Editing an antibody Fv against NAD kinase

The target is NAD kinase (nadK) from Syntrophomonas wolfei subsp. wolfei, the enzyme that phosphorylates NAD to make NADP. The site considered here consists mostly of beta strands and neighbouring loops. All structures and outcomes below are computed, so they are plausible predictions that no measurement has checked.

The target sequence, possibly one domain of the protein: MKIILVNNRFKENTEKKAQEIAGQLSALNVEVIIDNGLDEPYAGTVDFIMVLGGDGTMLRAARRYGQRAIPVLGVNMGTVGFLSNIEINELAEYLPLILREEYSLEARMMLEVAVFQQQSLLTRVFCLNELLLRSNSPRMLSFALEISGQKLEPYRGDGLIVSTTTGSTAYSLSAGGPIADPQLDAFIVTPVASHIINKRPLVVSPEREISLHLLEEREAIIGIDGQIKMDFGAENRVLIKRAPHPLLMVNLKAKPFFTSIDRSLQRQ

The starting binder: VH: QVQLQQWGAGLLKPSETLSLTCAVYGGSFSGYYWSWIRQPPGKGLEWIGEIYHRGSTNYNPSLKSRVTISVETSKNQFSLKLSSVTAADTAVYYCAREGFLEWSPYGMDVWGRGTLVTVSS VL: DIEMTQSPDSLAVSLGERATINCRSSQSVLYSSNNKNYLAWYQQNPGQPPKLLIYWASTRESGVPDRFSGSGSGTDFTLTISSLQAEDVAVYYCQQYYSTPRTFGQGTKVEIK

Predicted structure:
Amino acid sequence: MKIILVNNRFKENTEKKAQEIAGQLSALNVEVIIDNGLDEPYAGTVDFIMVLGGDGTMLRAARRYGQRAIPVLGVNMGTVGFLSNIEINELAEYLPLILREEYSLEARMMLEVAVFQQQSLLTRVFCLNELLLRSNSPRMLSFALEISGQKLEPYRGDGLIVSTTTGSTAYSLSAGGPIADPQLDAFIVTPVASHIINKRPLVVSPEREISLHLLEEREAIIGIDGQIKMDFGAENRVLIKRAPHPLLMVNLKAKPFFTSIDRSLQRQ
Amino acid sequence: QVQLQQWGAGLLKPSETLSLTCAVYGGSFSGYYWSWIRQPPGKGLEWIGEIYHRGSTNYNPSLKSRVTISVETSKNQFSLKLSSVTAADTAVYYCAREGFLEWSPYGMDVWGRGTLVTVSS
Amino acid sequence: DIEMTQSPDSLAVSLGERATINCRSSQSVLYSSNNKNYLAWYQQNPGQPPKLLIYWASTRESGVPDRFSGSGSGTDFTLTISSLQAEDVAVYYCQQYYSTPRTFGQGTKVEIK
Repeated sequence: MKIILVNNRFKENTEKKAQEIAGQLSALNVEVIIDNGLDEPYAGTVDFIMVLGGDGTMLRAARRYGQRAIPVLGVNMGTVGFLSNIEINELAEYLPLILREEYSLEARMMLEVAVFQQQSLLTRVFCLNELLLRSNSPRMLSFALEISGQKLEPYRGDGLIVSTTTGSTAYSLSAGGPIADPQLDAFIVTPVASHIINKRPLVVSPEREISLHLLEEREAIIGIDGQIKMDFGAENRVLIKRAPHPLLMVNLKAKPFFTSIDRSLQRQ
Repeated sequence: QVQLQQWGAGLLKPSETLSLTCAVYGGSFSGYYWSWIRQPPGKGLEWIGEIYHRGSTNYNPSLKSRVTISVETSKNQFSLKLSSVTAADTAVYYCAREGFLEWSPYGMDVWGRGTLVTVSS
Repeated sequence: DIEMTQSPDSLAVSLGERATINCRSSQSVLYSSNNKNYLAWYQQNPGQPPKLLIYWASTRESGVPDRFSGSGSGTDFTLTISSLQAEDVAVYYCQQYYSTPRTFGQGTKVEIK
């Protein structure tokens, strides 16, 4: 059995804990690859991914490995979030179930984000929470939104968020979007400080294609999961689709979404 | 190792349609752009166009009116049609894969062996 | 279209000596968001297809000898062969993949002096 341990080297206690867990797993004849964010993603075949940390570390793991259809377990290291399933002090209890593959999986929709210069692909990234288009200056953006080739009235404001249902509790929520059940597949399109009064958040079928481009020369940024930033100008277009594969989140311990919403949101 | 095998008619008369096929072996067809490039004898390389595995295309504007690139994903194949050929279309034609690493393109990392297409005059 | 201009058109170099090939693009091929230059170098031996040597201006493709190096940024790029070998006699092309159409330099023929 081979697993990836994903941690964040800048969190003081996760690096030591990752080494301890790797040692314990090696003693059980489990091969362990540590991904602390410094090196390229591991390219070989693995059976399982264990994420040690909060929602931010899970977002990085999802971007790196989410398209490989590998089970991903979130292990909380202190701060309660939306994406962890068990606590670090419970890992020894659940380890036999992990090794025997006695757990259920919850599929979480991901976004495929492709950035173009005219028709040339510049980059393609996957994300779990959201794409943010925003101004990179004091000036507002004027931009076009197309949904499956249907052009909406132009937007004017600070930007736009295209979120998954998992991302509905992240930046989309702060911008006025709804909380969505993460078991639903949908896009949530949330304007950011729109000057157009009737621009409301939209809930859109995951089968749609969403396209964005600027209508005038402005400095803008595309943000991915709040962790990757890309320059975006008048010569660029971004295309957003449902990713080919969802993130496969491991459920070992029941974690009711609706009864825990207020507590989880306090930690963001 | 990923390999590209290409075939098609090598001798054409003026006004005929050039038709070439490229098959992909030993690797994934999905997730890549697939390109056609030509090289007239003793001359440089000219990019003809590309197709994404889902069927979207980009063509060189100089050839766009005469070029069709298509995919047959069930067979891991893509093809080139160039209509209304003249002697100026005499070249070695290559198929190639545009590589992706770290979610960015990095050039054409796999090439076919080439097919000489001669247009008689 | 981004035009690619190579210099020289041909180059004769003694075995074991340094060969230097220049490439200039009519527009920047640097994608500032990831700080990568979308520029590749290819080697083409007689009767063979092109072979990728260098991508992102300075990264060697797997299996390419370390005597090949690429440098430059934005619009000005250089391919260097630090110690020319007999098997390096070929035509070399630069290519941009920042925009469509993809465009190649006219080629540089490298020969043994």

Binder residues carry H: for the heavy chain or L: for the light chain, and target residues have no prefix. Numbering runs sequentially along each chain and follows no antibody scheme. Each step edits the parent sequence, meaning the best design so far, and is compared with it.

Step 1 is H:Y52W + L:Y31I, and the predicted binding verdict is steady, as poor as the start. One edit enlarges an aromatic ring in CDR-H2, and the other removes one from CDR-L1. Neither design settles into a reliable position on the target, so there are no contacts to interpret. The start remains the parent sequence.

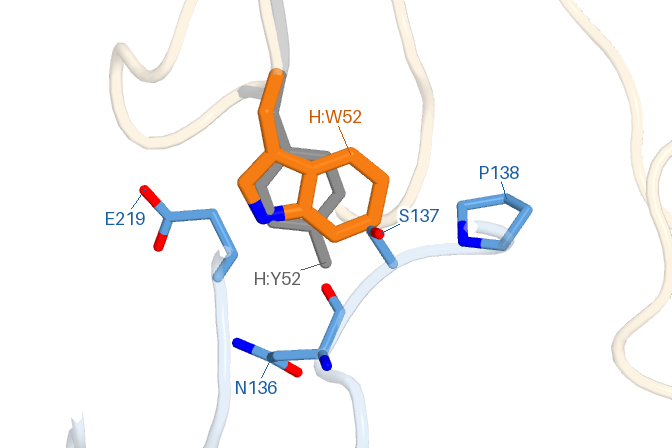
H:Y52W with the old binder overlaid on the new pose, showing the old side chain in gray, the new one in orange and target residues N136, S137, P138 and E219 in blue. In every panel, a dashed line is a polar contact in that particular model; the description keeps to bonds found in a majority of the models.

In step 2, H:R54S + H:E102K is predicted to make the binder bind the target better. A credible pose appears, with H:K102 in CDR-H3 lying against E40, while H:S54 in CDR-H2 makes no lasting contact. Removing a negative charge beside a target glutamate plausibly helps, although the two edits are not separated. Both are carried forward.

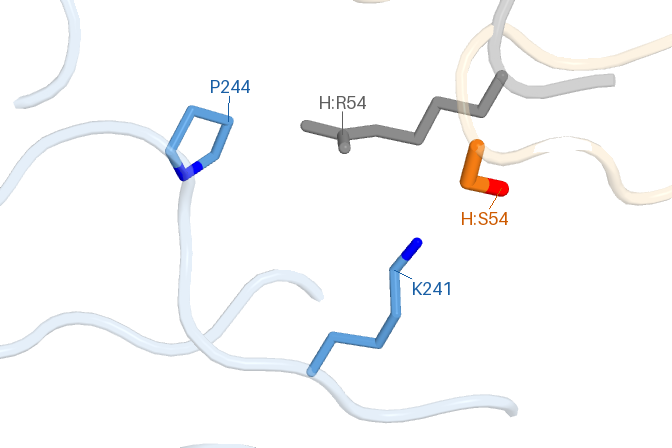
H:R54S, with target residues K241 and P244.

Per the predictions for step 3, H:K102H + H:S104T + L:N34Y appears to boost binding greatly. H:H102 stays against E40 and adds a hydrogen bond to it. In CDR-L1, where asparagine only grazes L122, L:Y34 hydrogen-bonds to T123 and rests against T123 and M230, whose flexible, nonpolar side chain suits an aromatic partner. H:T104 in CDR-H3 just brushes L122. Elsewhere, H:Y52 gains packing with R124 and H:W103 with R64. The credit belongs to the group, and all three edits enter the parent sequence.

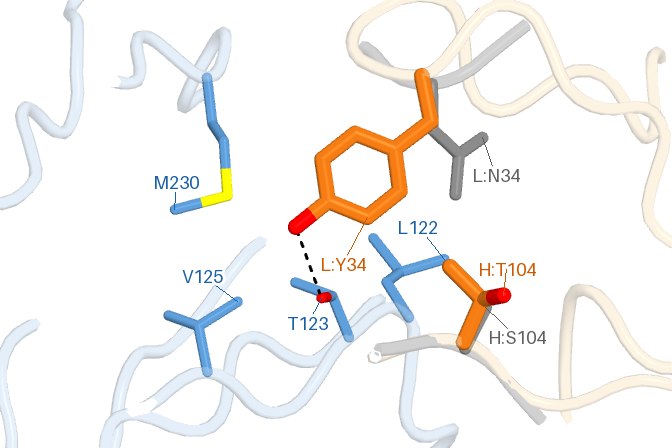
L:N34Y and H:S104T, with target residues L122, T123, V125 and M230.

With step 4, H:Y33F + H:T104I + L:Y98T + L:S99Q, the binder is expected to bind far less tightly. It no longer has a dependable pose. In the parent sequence, H:Y33 in CDR-H1 leans on L121, and L:Y98 in CDR-L3 lies against Q117 and L122 with a backbone hydrogen bond to S120. The other two positions make only glancing contact. Losing the L:Y98 ring is a reasonable suspect, but any of the edits could contribute, and none is kept.

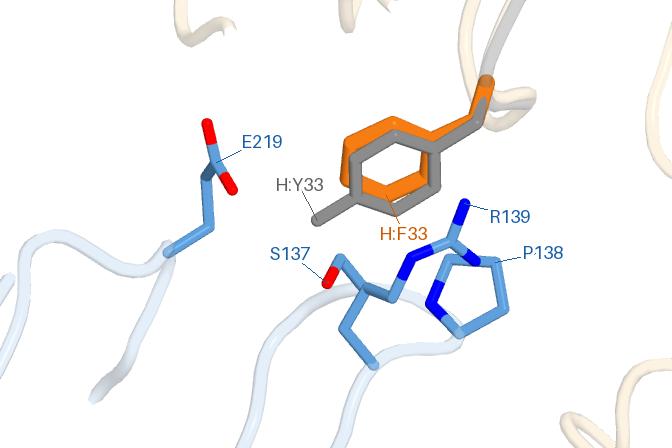
H:Y33F with the old binder overlaid on the new pose, alongside target residues S137, P138, R139 and E219.

For step 5, H:Y52D + L:S32N, the computed verdict is worsened binding. H:Y52 both hydrogen-bonds to R124 and packs against it, whereas aspartate holds no stable contact despite its complementary charge. It is probably too short. Position L:32 in CDR-L1 skims D231 either way. New contacts from H:G31, H:H102 and H:P105 do not make up the difference, and the edits are dropped.

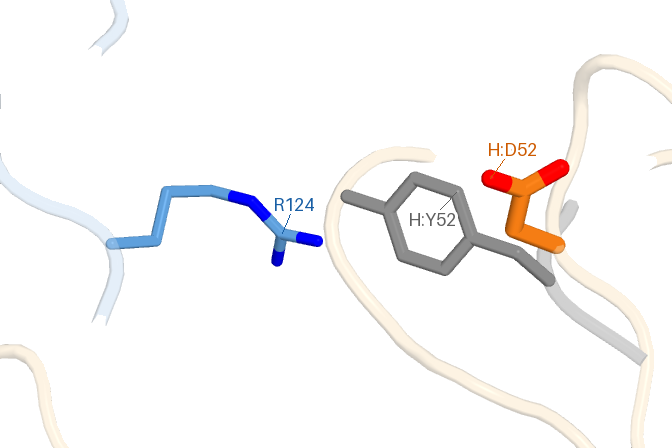
H:Y52D, with target residue R124.

In step 6, H:H102T + H:T104S + L:Y34N is modelled as making the binder bind far worse. Threonine loses the hydrogen bond to E40 and hardly reaches that residue. Asparagine at L:34 gives up T123 and M230, H:S104 makes only faint contact, and H:W103 leaves R64. Shorter side chains seem to loosen two separate parts of the interface at once. The parent sequence stands.

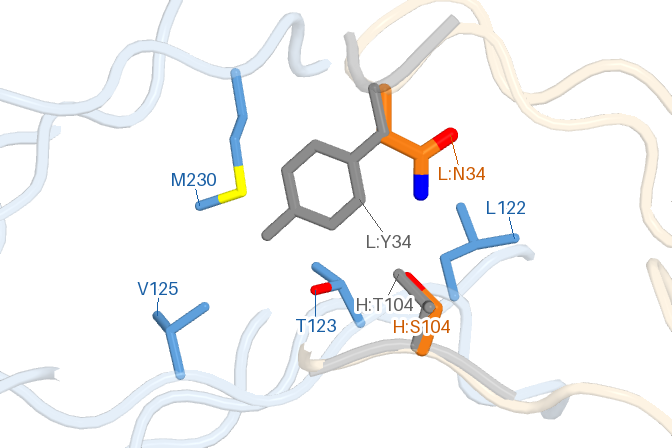
L:Y34N and H:T104S, with target residues L122, T123, V125 and M230.

Step 7, H:H102Y + H:T104S + L:Y34N, appears roughly neutral for predicted binding. The L:Y34 contacts are lost again, but H:Y102 spreads across E40 and P41, and H:G31 gains a backbone hydrogen bond to R124. This design differs from that of step 6 only at H:102, so tyrosine clearly outperforms threonine here. Its broad ring may compensate for the missing hydrogen bond to E40. A tie leaves the parent sequence in place.

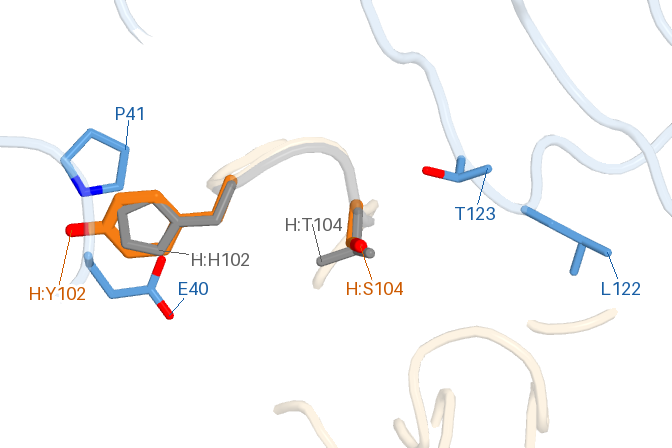
H:H102Y and H:T104S, with target residues E40, P41, L122 and T123.

With H:S56D + H:T104S + L:Y34F in step 8, the binder is expected to bind about as tightly. Phenylalanine preserves the packing against T123 and M230 without the hydrogen bond, suggesting that the ring at L:34 matters more than its hydroxyl. H:56 in CDR-H2 stays out of steady contact, and H:104 still brushes L122. Nothing is carried forward.

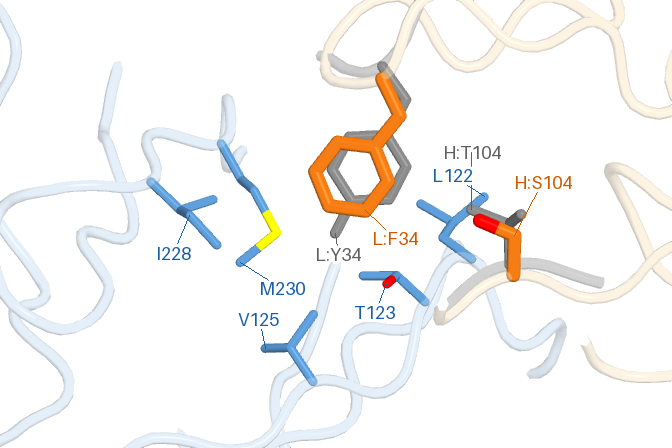
L:Y34F and H:T104S, with target residues L122, T123, V125, I228 and M230.

Step 9 is H:S54E + H:Y106F + L:S32R + L:S99T, and the predicted binding verdict is slightly improved. Unlike serine, H:E54 reaches the target, forming a salt bridge with K241. It also approaches the negative E209, which may offset part of that attraction. H:106 in CDR-H3 has no lasting contact in either form, L:R32 loses a faint touch on D231, and L:T99 grazes S120 as serine does. All four edits join the parent sequence.

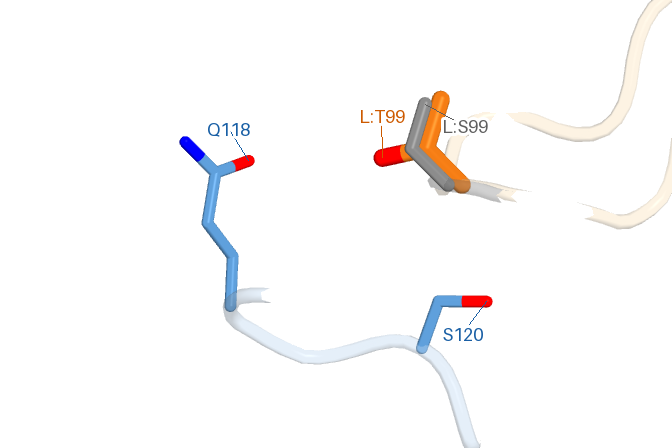
L:S99T, with target residues Q118 and S120.

In step 10, H:S56D + H:F100L + H:L101K + H:F106Y + L:N35Y is computed to make the binder bind slightly better. Leucine at H:100 only skims L121 and R124, where phenylalanine packs, and the other edited positions have no steady contacts before or after. Direct contacts therefore do not explain the gain. CDR-H3 does shift its grip: H:T104 hydrogen-bonds to T123 and H:P105 settles against L121 and L122, while H:W103 loses R64, V125 and its backbone hydrogen bond to T123. The benefit may lie in this rearrangement. All five edits are kept.

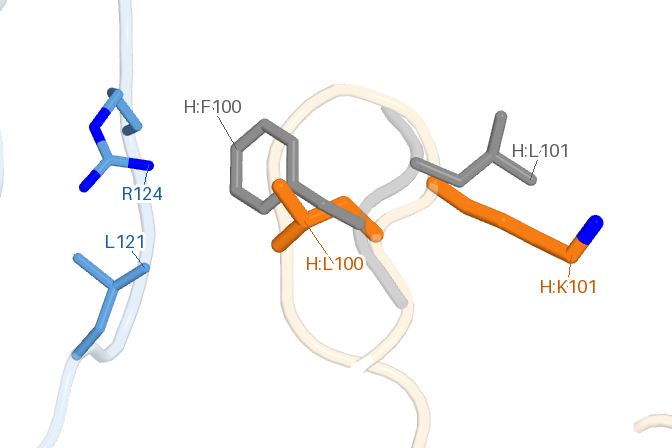
H:F100L and H:L101K, with target residues L121 and R124.

Per the predictions for step 11, H:K101T + H:H102K + L:Y35N appears to compromise binding severely. H:K102 still lies against E40 but lacks histidine's hydrogen bond, so opposite charge alone seems a poor substitute for fit. The other two positions remain off the target. H:T104 loses its bond to T123 and H:P105 leaves L121, although H:W103 regains its backbone bond to T123. Loop shape may thus share the blame, and the edits are discarded.

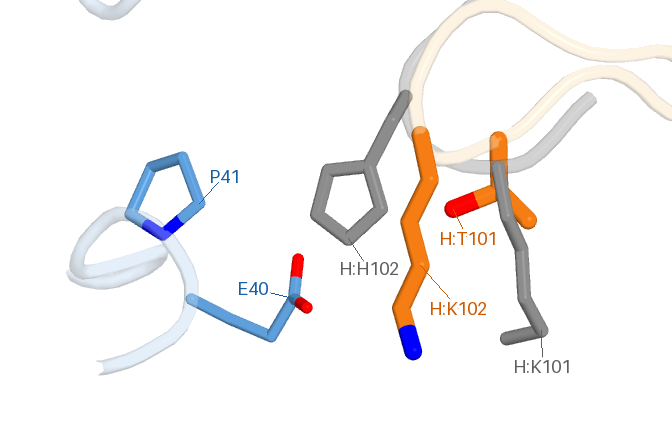
H:H102K and H:K101T, with target residues E40 and P41.

With step 12, H:E50Q + H:H102Q, the binder is expected to bind roughly as tightly. Glutamine gives up the packing against E40 but retains the hydrogen bond, which suggests that a well-placed neutral donor can serve here. H:50 in CDR-H2 makes no stable contact as acid or amide. The parent sequence is unchanged.

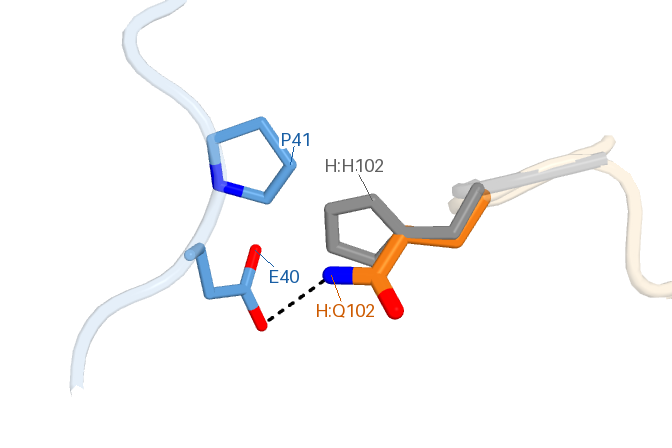
H:H102Q, with target residues E40 and P41.

For step 13, H:S35T + L:Y35N + L:T100V, the modelled binding verdict is about steady. In CDR-L3, L:V100 touches Q119 as well as the S120 that threonine contacts, but H:P105 loses its packing with L122. These changes may cancel. Neither H:35 nor L:35 engages the target before or after, and the edits are not retained.

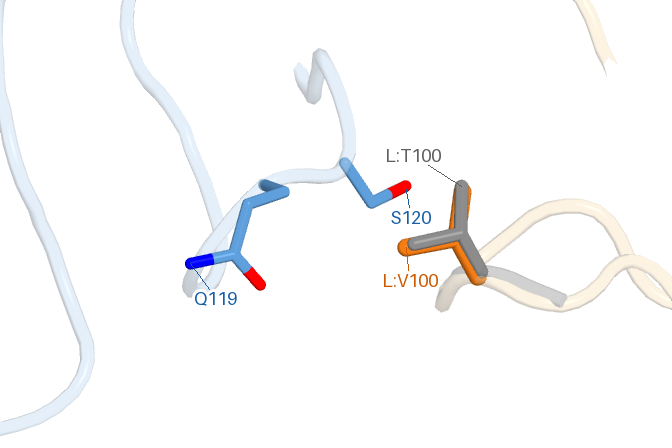
L:T100V, with target residues Q119 and S120.

In step 14, H:Y33I + H:N58H + L:Y98H is predicted to make the binder bind far worse. Its placement on the target becomes uncertain. The edits replace the tyrosines that cover L121, Q117 and L122, along with the CDR-H2 asparagine that hydrogen-bonds to the Q119 backbone. Step 4 also changes both tyrosines and loses the pose, so at least one is probably an anchor, though neither is tested alone. The parent sequence stays.

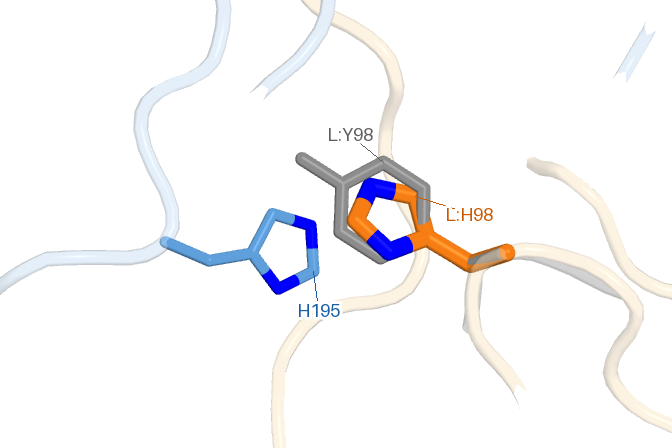
L:Y98H with the old binder overlaid on the new pose, alongside target residue H195.

Step 15, H:E50Q + L:T100L, appears to boost predicted binding slightly. Leucine extends the packing at L:100 from S120 to Q119, while H:N58 loses its bond to the Q119 backbone and H:Q50 stays off the target. The larger nonpolar surface may help. However, valine reaches the same residues in step 13 without a net gain, so the contacts are only a partial explanation. Both edits are carried forward.

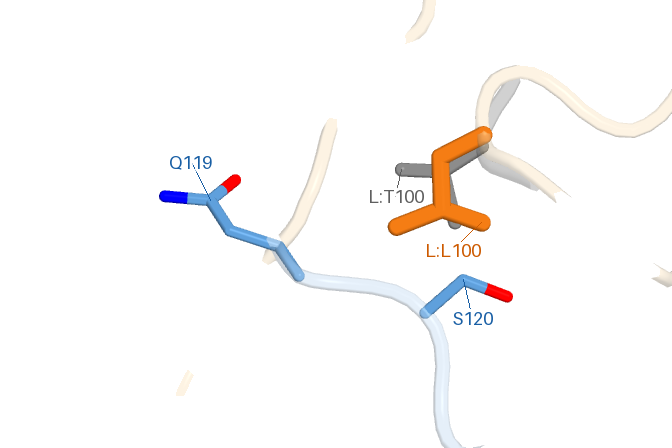
L:T100L, with target residues Q119 and S120.

With L:T99S alone in step 16, the binder is expected to bind just about as tightly. Serine keeps a light touch on S120 and loses one on Q117. The hydrogen bonds from H:G31 to R124 and from H:H102 to E40 also disappear, a reminder that an individual modelled bond need not decide the outcome. The parent sequence keeps threonine.

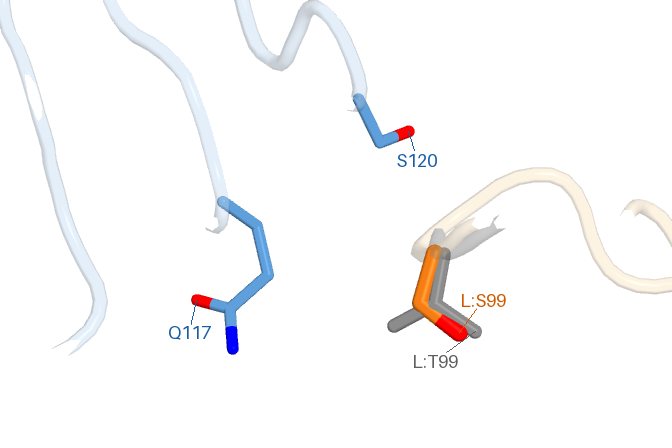
L:T99S, with target residues Q117 and S120.

Step 17 is H:H102Q + L:Y35N, and the computed binding verdict is essentially steady. Glutamine again hydrogen-bonds to E40, while giving up histidine's packing against E40 and P41. L:35 remains out of contact. Together with step 13, this makes L:Y35N an unlikely cause of the drop in step 11. Neither edit is adopted.

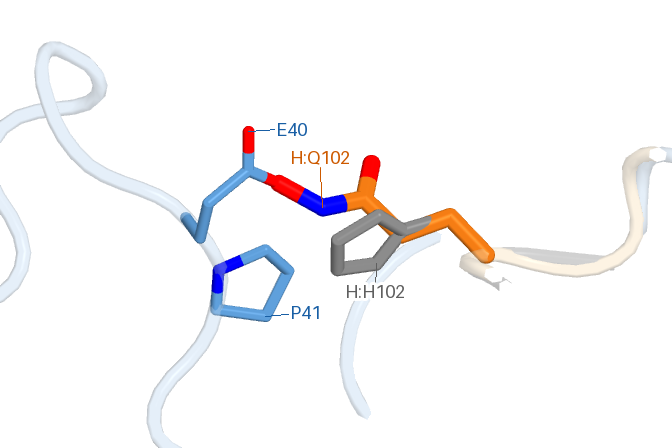
H:H102Q, with target residues E40 and P41.

In step 18, H:L100I + H:P105V + L:R32F is predicted to make the binder bind far worse. H:V105 keeps proline's packing against L121 and L122 and adds a backbone-to-backbone hydrogen bond with L122, while the other edited positions remain marginal. H:Y52 gains a hydrogen bond to E112, H:K101 a salt bridge with E40, and H:W103 a backbone bond to T123. Against this, H:H102 loses its bond to E40, and H:W103 no longer packs against R124 and F126. Proline's rigidity may help position that tryptophan, though the edits are not separated. All are dropped.

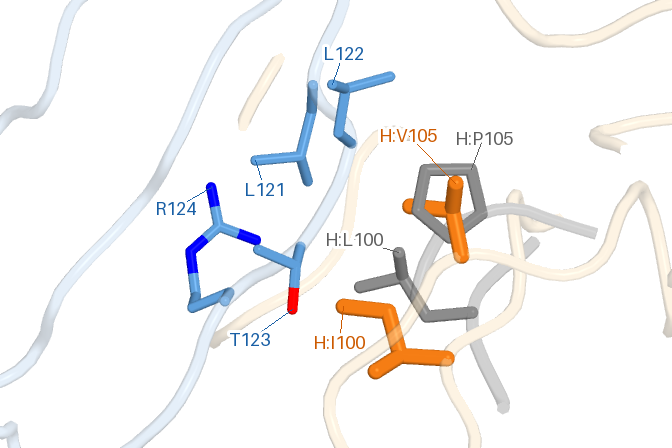
H:P105V and H:L100I, with target residues L121, L122, T123 and R124.

The best design overall comes from step 15, with a confidently modelled interface and far better predicted binding than the start. Its net edits are H:E50Q + H:R54E + H:S56D + H:F100L + H:L101K + H:E102H + H:S104T + L:S32R + L:N34Y + L:N35Y + L:S99T + L:T100L.

Its sequence: VH: QVQLQQWGAGLLKPSETLSLTCAVYGGSFSGYYWSWIRQPPGKGLEWIGQIYHEGDTNYNPSLKSRVTISVETSKNQFSLKLSSVTAADTAVYYCAREGLKHWTPYGMDVWGRGTLVTVSS VL: DIEMTQSPDSLAVSLGERATINCRSSQSVLYRSYYKNYLAWYQQNPGQPPKLLIYWASTRESGVPDRFSGSGSGTDFTLTISSLQAEDVAVYYCQQYYTLPRTFGQGTKVEIK

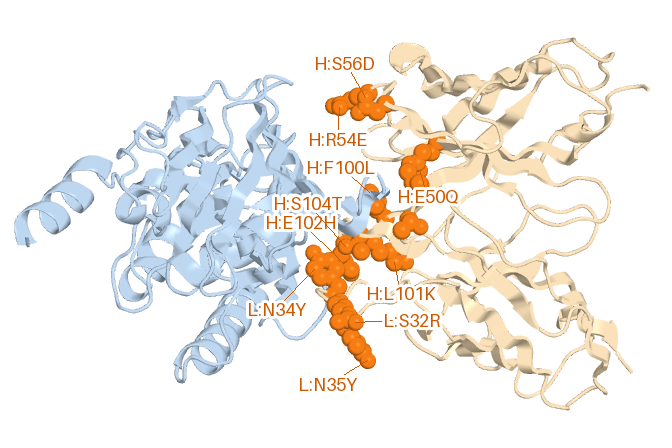
The whole final complex, with the target in pale blue, the binder in pale orange and side chains that differ from the start as orange spheres.

The predictions favor a binder that covers the target stretch from Q117 to F126 with rings and hydrogen bonds. H:Y33 meets L121, while L:Y31, L:Y38 and L:Y98 gather around L122. H:Y52 and H:W103 hold R124, H:P105 spans L121 and L122, and H:T104 bonds to T123. Around this core, they favor an aromatic ring at L:34 against T123 and M230, and histidine, glutamine or tyrosine at H:102 facing E40. Glutamate at H:54 near K241 and leucine at L:100 against Q119 and S120 come with smaller gains, always alongside other edits.

The predictions argue against glutamate, lysine or threonine at H:102 and aspartate at H:52. They also caution against replacing H:Y33 and L:Y98 together, or disturbing CDR-H3 around H:P105, even when doing so adds polar contacts.